Biochemist: The target is a bacterial nucleotidyltransferase domain protein, possibly just one domain of it, and the binder is a 65-residue minibinder.

The target sequence is: MKTVNEDSLQEITHRLVEVFHPEQVILFGSYAWGTPTADSDVDVMVIVPESDLSDYQRAVLGHRSLSGLGIPKDVIVRTRAEFDALREVRASLEYKIARQGRVLYDQRQSATRAELAHQSTT

The starting binder is: QRKRDGNFTDEELRELFRRRIEPLFRNFLLLRREFGGERATRSLTRAYRRRKRMYTELLEDFFNQ

Backbone model:
């Protein structure tokens, strides 16, 4: 079983961005908020602006995109609307991801850095 | 005390849980058929079990505080 490290996370992110063109890729699970072990999955949430893909089609693409890495993984694909519908629901995974997930990629922060820098800190 | 952040009742939370688990199981069965093989089956079974456990734990944590 392969060890997950920053290079692995970067490769995972790169593949998901090329396949899904997401707004965000967010690491969750033990690698984000726990103590990962050799048996731990890399859990990744992919948030896309919109999708006409069924839940099954998303799962197929997620599985294929990371094929051959030799890492236990789990990829969840949600639209922005789907994610935001649950981000305030305390029992939801989306709530926990929004608070404790590690953002690996953010299209808005990368593409709109000037806008984000324009928002002053309080 | 029964009031929970997140705007969901107990019944709504159980429905949320069902809506997350049912597609997961269905997708596991279909992915197993699509990709076949013993290696793919082990990997997909593991991912299904872990995600189901994660959702179950989230729900349990919420009700147990």
């Amino acid at each position: 079983m392969k060890t997950v490290n920053e290079d692995s996370l970067q490769e995972i992110t790169h593949r998901l961005v090329e396949v899904f063109h997401p707004e965000q890729v967010i690491l969750f699970g033990s690698y984000a908020w726990g103590t990962p072990t050799a048996d731990s999955d890399v859990d990744v949430m992919v948030i896309v602006p919109e999708s006409d893909l069924s839940d099954y089609q998303r799962a197929v693409l997620g599985h294929r995109s990371l094929s051959g890495l030799g890492i236990p993984k789990d990829v969840i694909v949600r639209t922005r609307a789907e994610f935001d519908a649950l981000r305030e629901v305390r029992a939801s995974l989306e709530y926990k991801i929004a608070r404790q997930g590690r953002v690996l990629y953010d299209q808005r922060q990368s593409a709109t850095r000037a806008e984000l820098a324009h928002q002053s800190t309080t | 005390q029964r009031k929970r952040d997140g705007n969901f009742t107990d019944e709504e939370l159980r429905e949320l849980f069902r809506r997350r688990i049912e597609p997961l199981f269905r997708n596991f069965l279909l992915l197993r058929r699509e990709f076949g093989g013993e290696r793919a089956t082990r990997s997909l079974t593991r991912a299904y079990r872990r995600r189901k456990r994660m959702y179950t734990e989230l729900l349990e944590d919420f009700f147990n505080q």

Where do they meet?

Structural biologist: The binder's two helices and leading loop cover a site that includes the target's helical stretch from D55 to R64, its acidic D39, D41 and D43, a strand around I76, and the segment from L86 to K96. The structures and the binding changes alike come from computer predictions, not measurements.

Biochemist: The starting binder is our working design, and the first round is L13I/R20E, in helix 1. L13 grazes target V89 and A91, while R20 forms a salt bridge with target E94 and lies against the like-charged R78. Does this loosen the binder's hold?

Structural biologist: No, the predicted hold is about the same, so the working design stays. I13 rests on target A91, and E20 pairs with target R78 but sits near E94, probably trading one attraction and repulsion for another. Elsewhere, binder F35 gains target V60, while binder D5 loses target R90 and binder N27 loses a hydrogen bond.

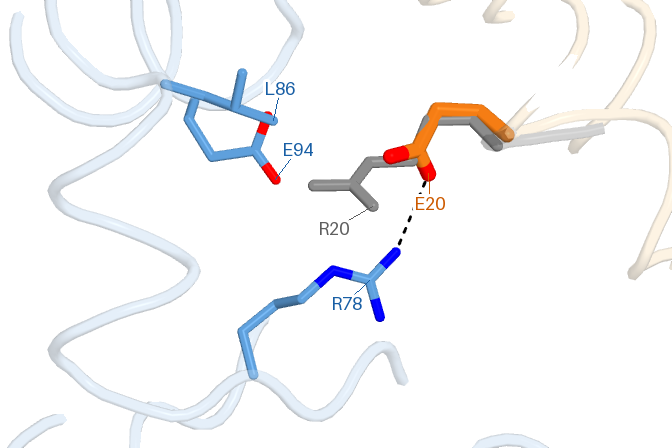
R20E is shown with the old side chain in gray, the new one in orange, and target R78, L86 and E94 in blue. Here and below, any dashes link polar atoms that lie close in one sampled model; only those that persist from model to model count as bonds in the text.

Biochemist: In helix 1, N27 touches target Y56 and A59 and hydrogen-bonds to the backbone of D55. With N27M, would binding suffer?

Structural biologist: No, predicted binding improves, and N27M enters the working design. M27 lies against target D55 and Y56, and binder F35 picks up target V60. A flexible, nonpolar side chain seems to fit this helix face well enough to outweigh the lost hydrogen bond.

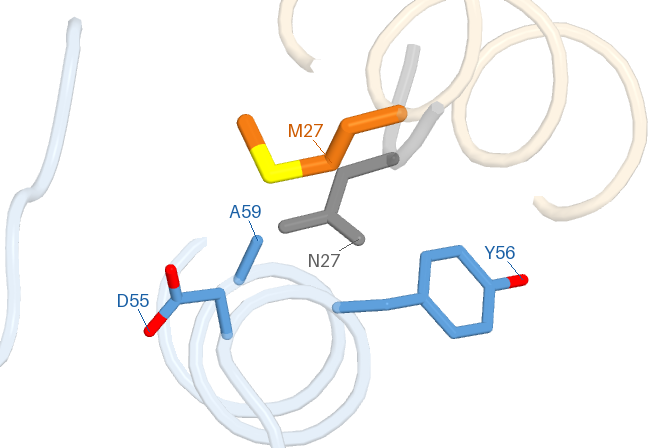
N27M is shown beside target D55, Y56 and A59.

Biochemist: R20Q/L58A changes the helix 1 arginine near target R78 and E94, and a helix 2 leucine resting on target L93. Is it expected to raise or lower affinity?

Structural biologist: It is expected to lower it sharply, and the binder can no longer be placed reliably. Alanine may be too short to cover target L93, but the two edits' effects cannot be separated.

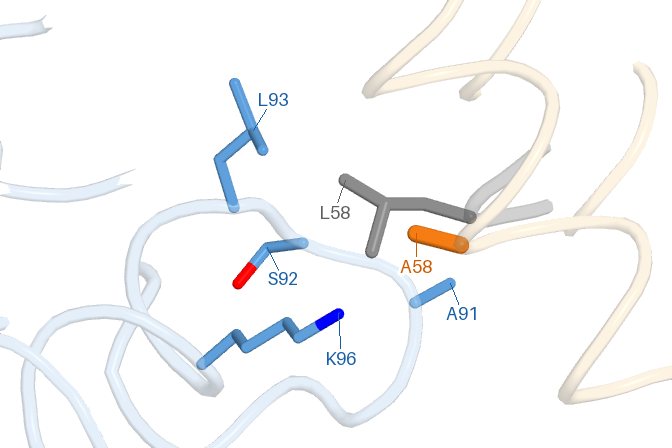
L58A is shown with target A91, S92, L93 and K96.

Biochemist: N7, in the binder's loop, has no steady contact with the target. Does N7G weaken the hold?

Structural biologist: No, the modelled hold is essentially unaffected, and the edit is not kept. Glycine makes no steady contact either, suggesting that this side chain contributes little.

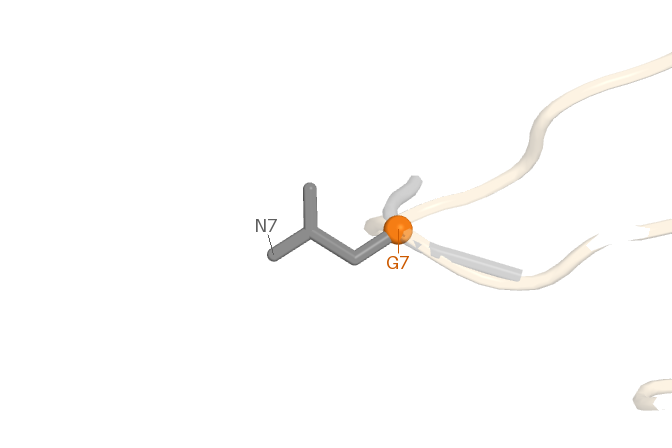
N7G is shown with no target residue close enough to draw.

Biochemist: L31, in helix 1, nestles against target Y56, A59 and V60. If L31A were made, would binding suffer?

Structural biologist: Yes, predicted binding suffers badly, with no dependable bound arrangement. Those target residues form a hydrophobic patch, which alanine's lone methyl group probably cannot cover.

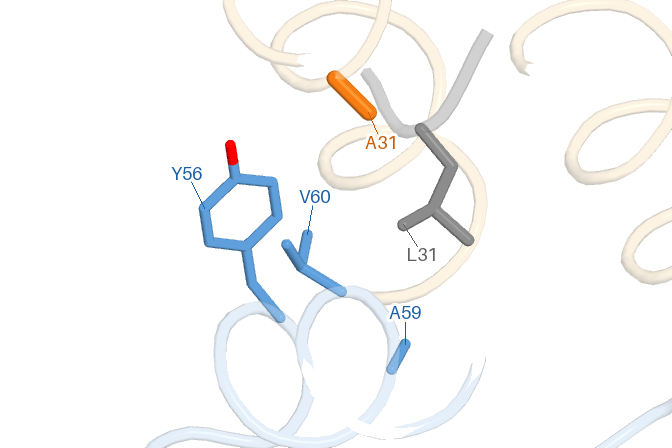
L31A is shown against target Y56, A59 and V60.

Biochemist: S43M/R50H falls in helix 2. S43 has no steady target contact, while R50 lies on target D41 and forms salt bridges with D41 and D43. Should affinity rise or fall?

Structural biologist: It is expected to fall steeply, and the binder's position becomes uncertain. Mostly neutral histidine may suit the acidic patch poorly, or the bulkier methionine may interfere. Neither edit can be blamed alone.

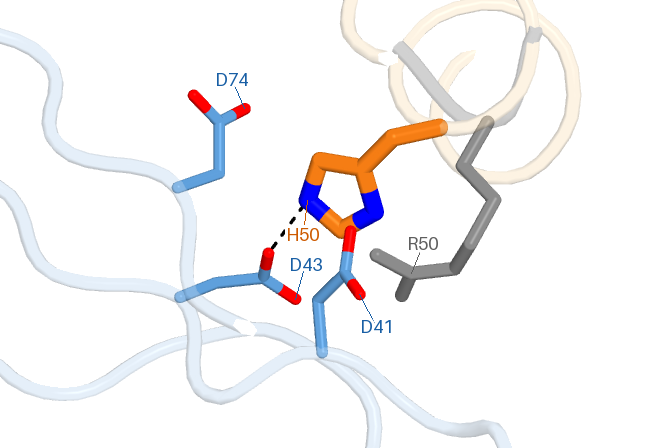
R50H is shown near target D41, D43 and D74.

Biochemist: E34, in helix 1, touches target V60 and forms a salt bridge with R64. Does E34Q reduce the hold?

Structural biologist: Yes, the predicted hold is reduced. Q34 still touches target V60, but its salt bridge is gone, as is the one between binder D5 and target R90. Glutamine is nearly glutamate's size, so the missing charge is the likely cause.

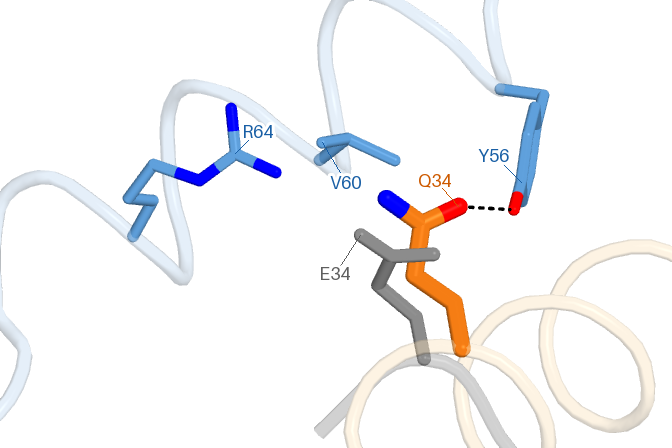
E34Q is shown with target Y56, V60 and R64.

Biochemist: L58P replaces the helix 2 leucine that meets target L93. Would binding suffer?

Structural biologist: Yes, computed binding suffers greatly, and no trustworthy complex emerges. Proline lacks the backbone hydrogen that a helix needs, so this could reflect a distorted helix as much as lost packing.

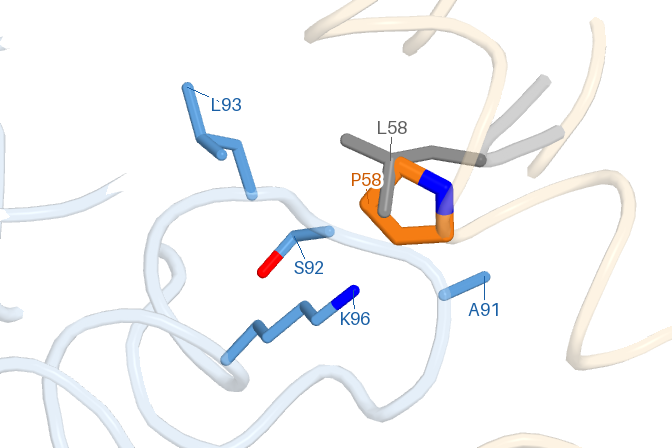
L58P is shown beside target A91, S92, L93 and K96.

Biochemist: In R4E/L58M, the loop residue R4 starts out hydrogen-bonded through its backbone to target R90, and L58 sits on target L93. Is the pair expected to enhance or reduce affinity?

Structural biologist: It is expected to reduce it severely, leaving the contacts too uncertain to read. Charge reversal might disturb the loop, or methionine might fit less snugly than branched leucine. This round cannot distinguish the two.

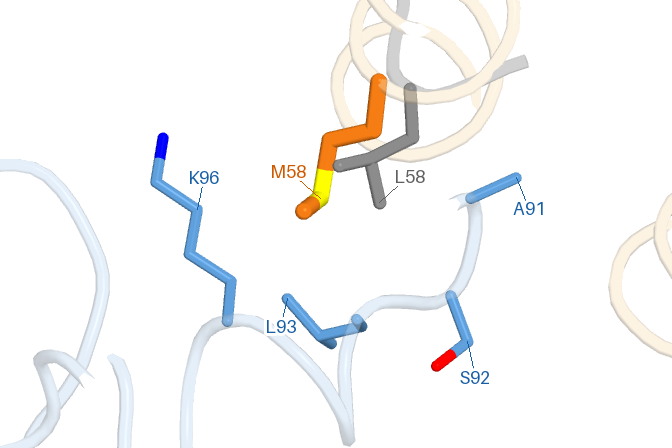
L58M is shown with target A91, S92, L93 and K96.

Biochemist: Y55, in helix 2, also leans on target L93. Does Y55R loosen the hold?

Structural biologist: Yes, the predicted hold is far weaker, and the binder finds no convincing placement. Replacing an aromatic ring with a charged group probably spoils the hydrophobic packing around target L93.

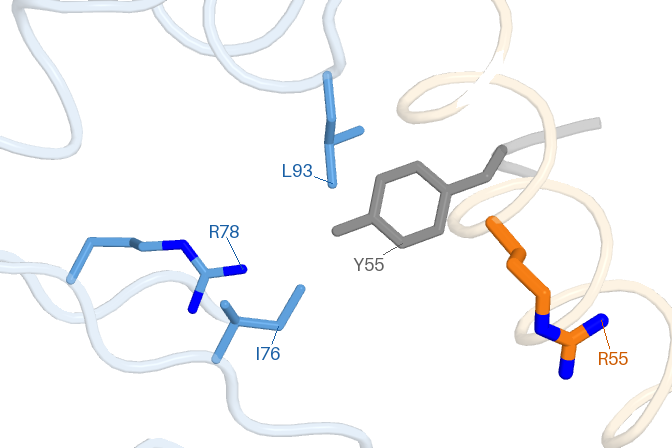
Y55R is shown near target I76, R78 and L93.

Biochemist: F17, in helix 1, rests on target A91. With F17L, would binding suffer?

Structural biologist: Yes, modelled binding suffers. L17 makes no steady target contact, and binder L13 also loses target A91, although binder M27 gains target A59. Leucine apparently lacks the ring's reach toward that loop.

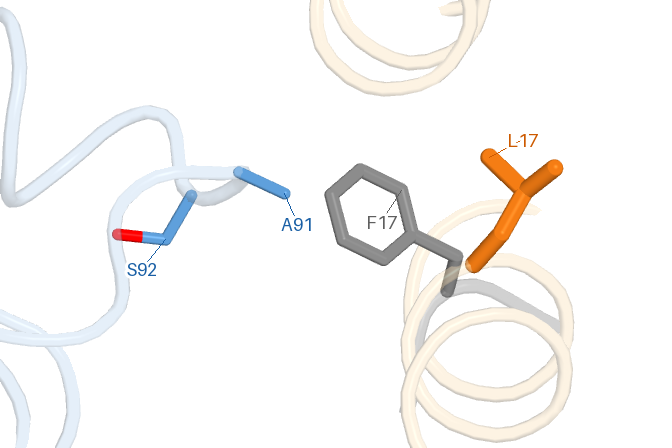
F17L is shown beside target A91 and S92.

Biochemist: D5, in the binder's loop, touches target V89 and R90, hydrogen-bonds to the backbone of R90 and A91, and forms a salt bridge with R90. Is D5V expected to raise or lower affinity?

Structural biologist: It is expected to lower it greatly. V5 keeps only packing against target R90. Its side chain has neither charge nor hydrogen-bond acceptors, so the loop probably loses a polar anchor.

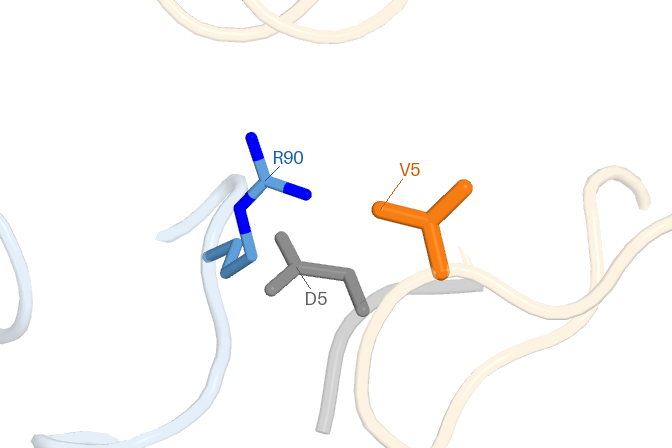
D5V is shown by target R90, with the old binder laid onto the new pose.

Biochemist: D5A/M27N changes that same aspartate and returns M27, which lies on target D55 and Y56, to asparagine. Does it weaken the hold?

Structural biologist: Yes, the predicted hold is much weaker. A5 touches only target V89, N27 touches only target Y56, and binder F8 loses target L86. Earlier rounds suggest that both edits contribute, in unknown shares.

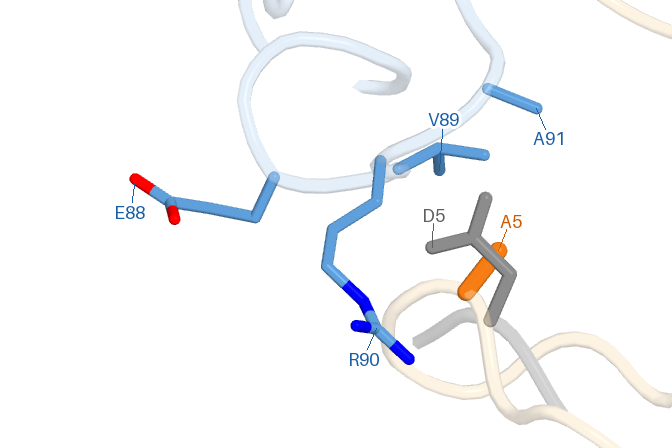
D5A is shown with target E88, V89, R90 and A91.

Biochemist: L31Q puts glutamine where the binder's leucine meets target Y56, A59 and V60. Would binding suffer?

Structural biologist: Yes, predicted binding suffers heavily, and how the chains meet is unclear. Glutamine has the length that alanine lacks, but its polar amide probably suits the hydrophobic patch poorly.

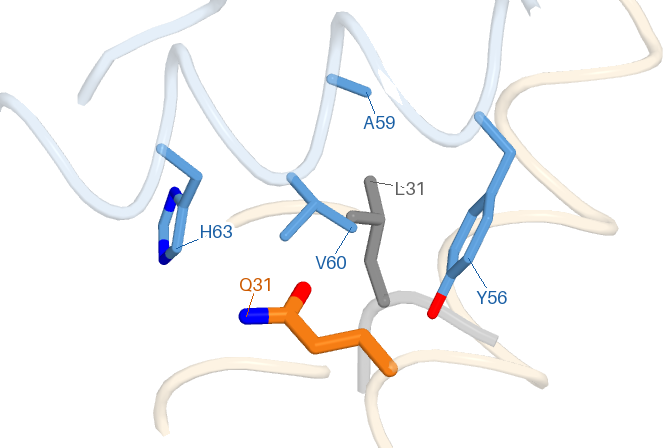
L31Q is laid onto the earlier design's pose, with target Y56, A59, V60 and H63.

Biochemist: L31V offers that same patch a valine. Should affinity go up or down?

Structural biologist: It is expected to go far down, again without a reliable complex. Being nonpolar seems insufficient, since valine is shorter than leucine and less comfortable in a helix. Together, the three replacements suggest a need for both reach and hydrophobicity.

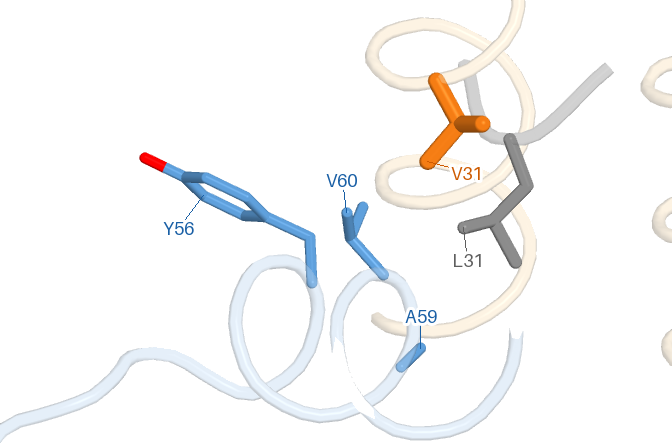
L31V is shown against target Y56, A59 and V60.

Biochemist: F17L/L58R changes the binder's ring on target A91 and its leucine on target L93. Does it reduce the hold?

Structural biologist: Yes, the computed hold is drastically reduced, with no settled placement. F17L alone costs less, so putting a charge beside hydrophobic target L93 probably adds to the damage.

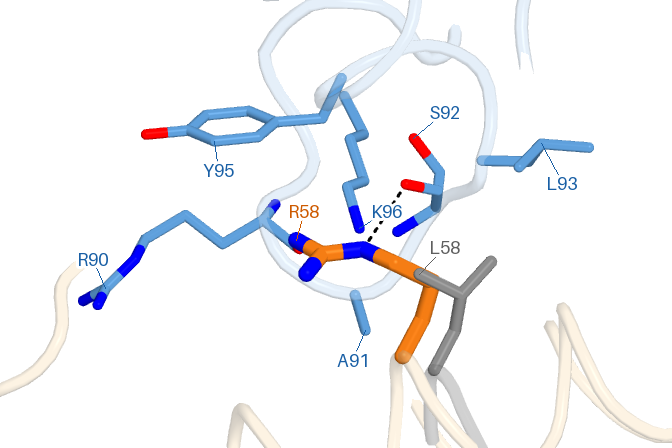
L58R is shown among target R90, A91, S92, L93, Y95 and K96.

Biochemist: F17H swaps the helix 1 phenylalanine on target A91 for histidine. Would binding suffer?

Structural biologist: No, predicted binding improves, and F17H joins N27M in the working design. H17 stays against target A91 and adds a hydrogen bond to its backbone. Histidine seems to preserve the flat ring that leucine lacks while offering the loop a polar partner.

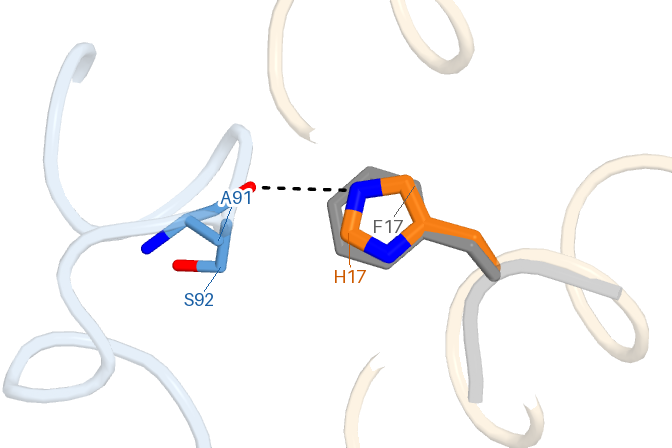
F17H is shown beside target A91 and S92.

Biochemist: P23, in helix 1, has no steady target contact. Is P23T expected to enhance or reduce affinity?

Structural biologist: It is expected to do neither, so proline stays. T23 just brushes target D55. Binder E34 trades packing on target V60 for a hydrogen bond to Y56, binder H17 loses its hydrogen bond, and binder R51 nears the like-charged target R78. These shifts may roughly cancel.

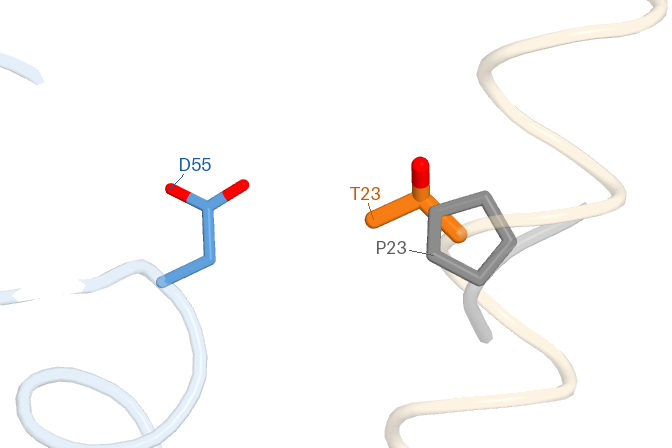
P23T is shown near target D55.

Biochemist: G6A/R50V changes a loop glycine that skims target E88 and V89, and the helix 2 arginine that lies on target D41 and pairs with its charge. Does it loosen the hold?

Structural biologist: No, the predicted hold becomes firmer, and both edits are kept. A6 has no steady target contact, and V50 only grazes target D41 and D43. Binder R46 gains packing on target D41 and binder L58 on target K96, while binder R51 approaches target R78. The contacts don't clearly explain the gain, and neither edit can take sole credit. The salt bridge at position 50 does appear dispensable, so its loss alone is unlikely to explain S43M/R50H.

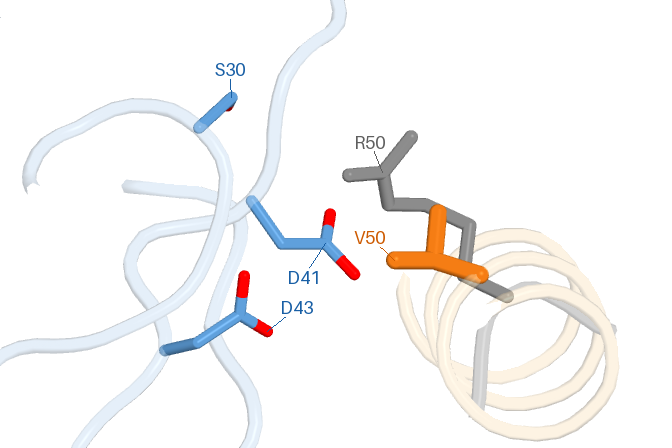
R50V is shown with target S30, D41 and D43.

Biochemist: Which design ranks best overall?

Structural biologist: The one carrying G6A/F17H/N27M/R50V. Its predicted binding is far better than the starting binder's, and its interface is modelled with confidence.

Its sequence is: QRKRDANFTDEELRELHRRRIEPLFRMFLLLRREFGGERATRSLTRAYRVRKRMYTELLEDFFNQ

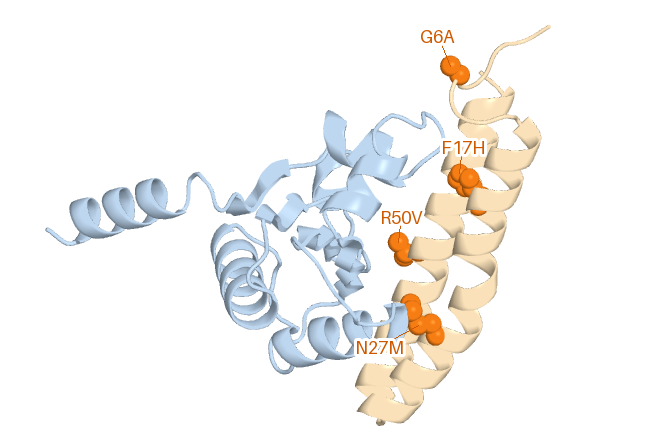
The whole final complex is shown with the target in pale blue, the binder in pale orange, and the side chains that differ from the start as orange spheres.

Biochemist: So what does this target want from a binder?

Structural biologist: The predictions favor covering two hydrophobic patches. On the target helix around Y56 and V60, they favor leucine at binder position 31 and methionine at 27, with a negative charge at 34 facing target R64. Around target L93, they favor tyrosine at binder position 55 and leucine at 58, though every replacement at 58 except proline comes with a second edit.

Along the target loop from V89 to A91, they favor side chains that hydrogen-bond to the backbone: aspartate at binder position 5 and histidine at 17. Binder R46 and R51 meet the target's acidic D41 and D74, and binder F35, M54 and F62 add packing, but no edit tests these. Binder positions 7 and 23 look tolerant, as do 13 and 20 when changed together, and valine at 50 is favored alongside alanine at 6.

In the binder, the predictions argue against a shorter or polar residue at 31, arginine facing target L93, proline at 58, a nonpolar residue at 5, a neutral amide at 34, and giving up the ring at 17.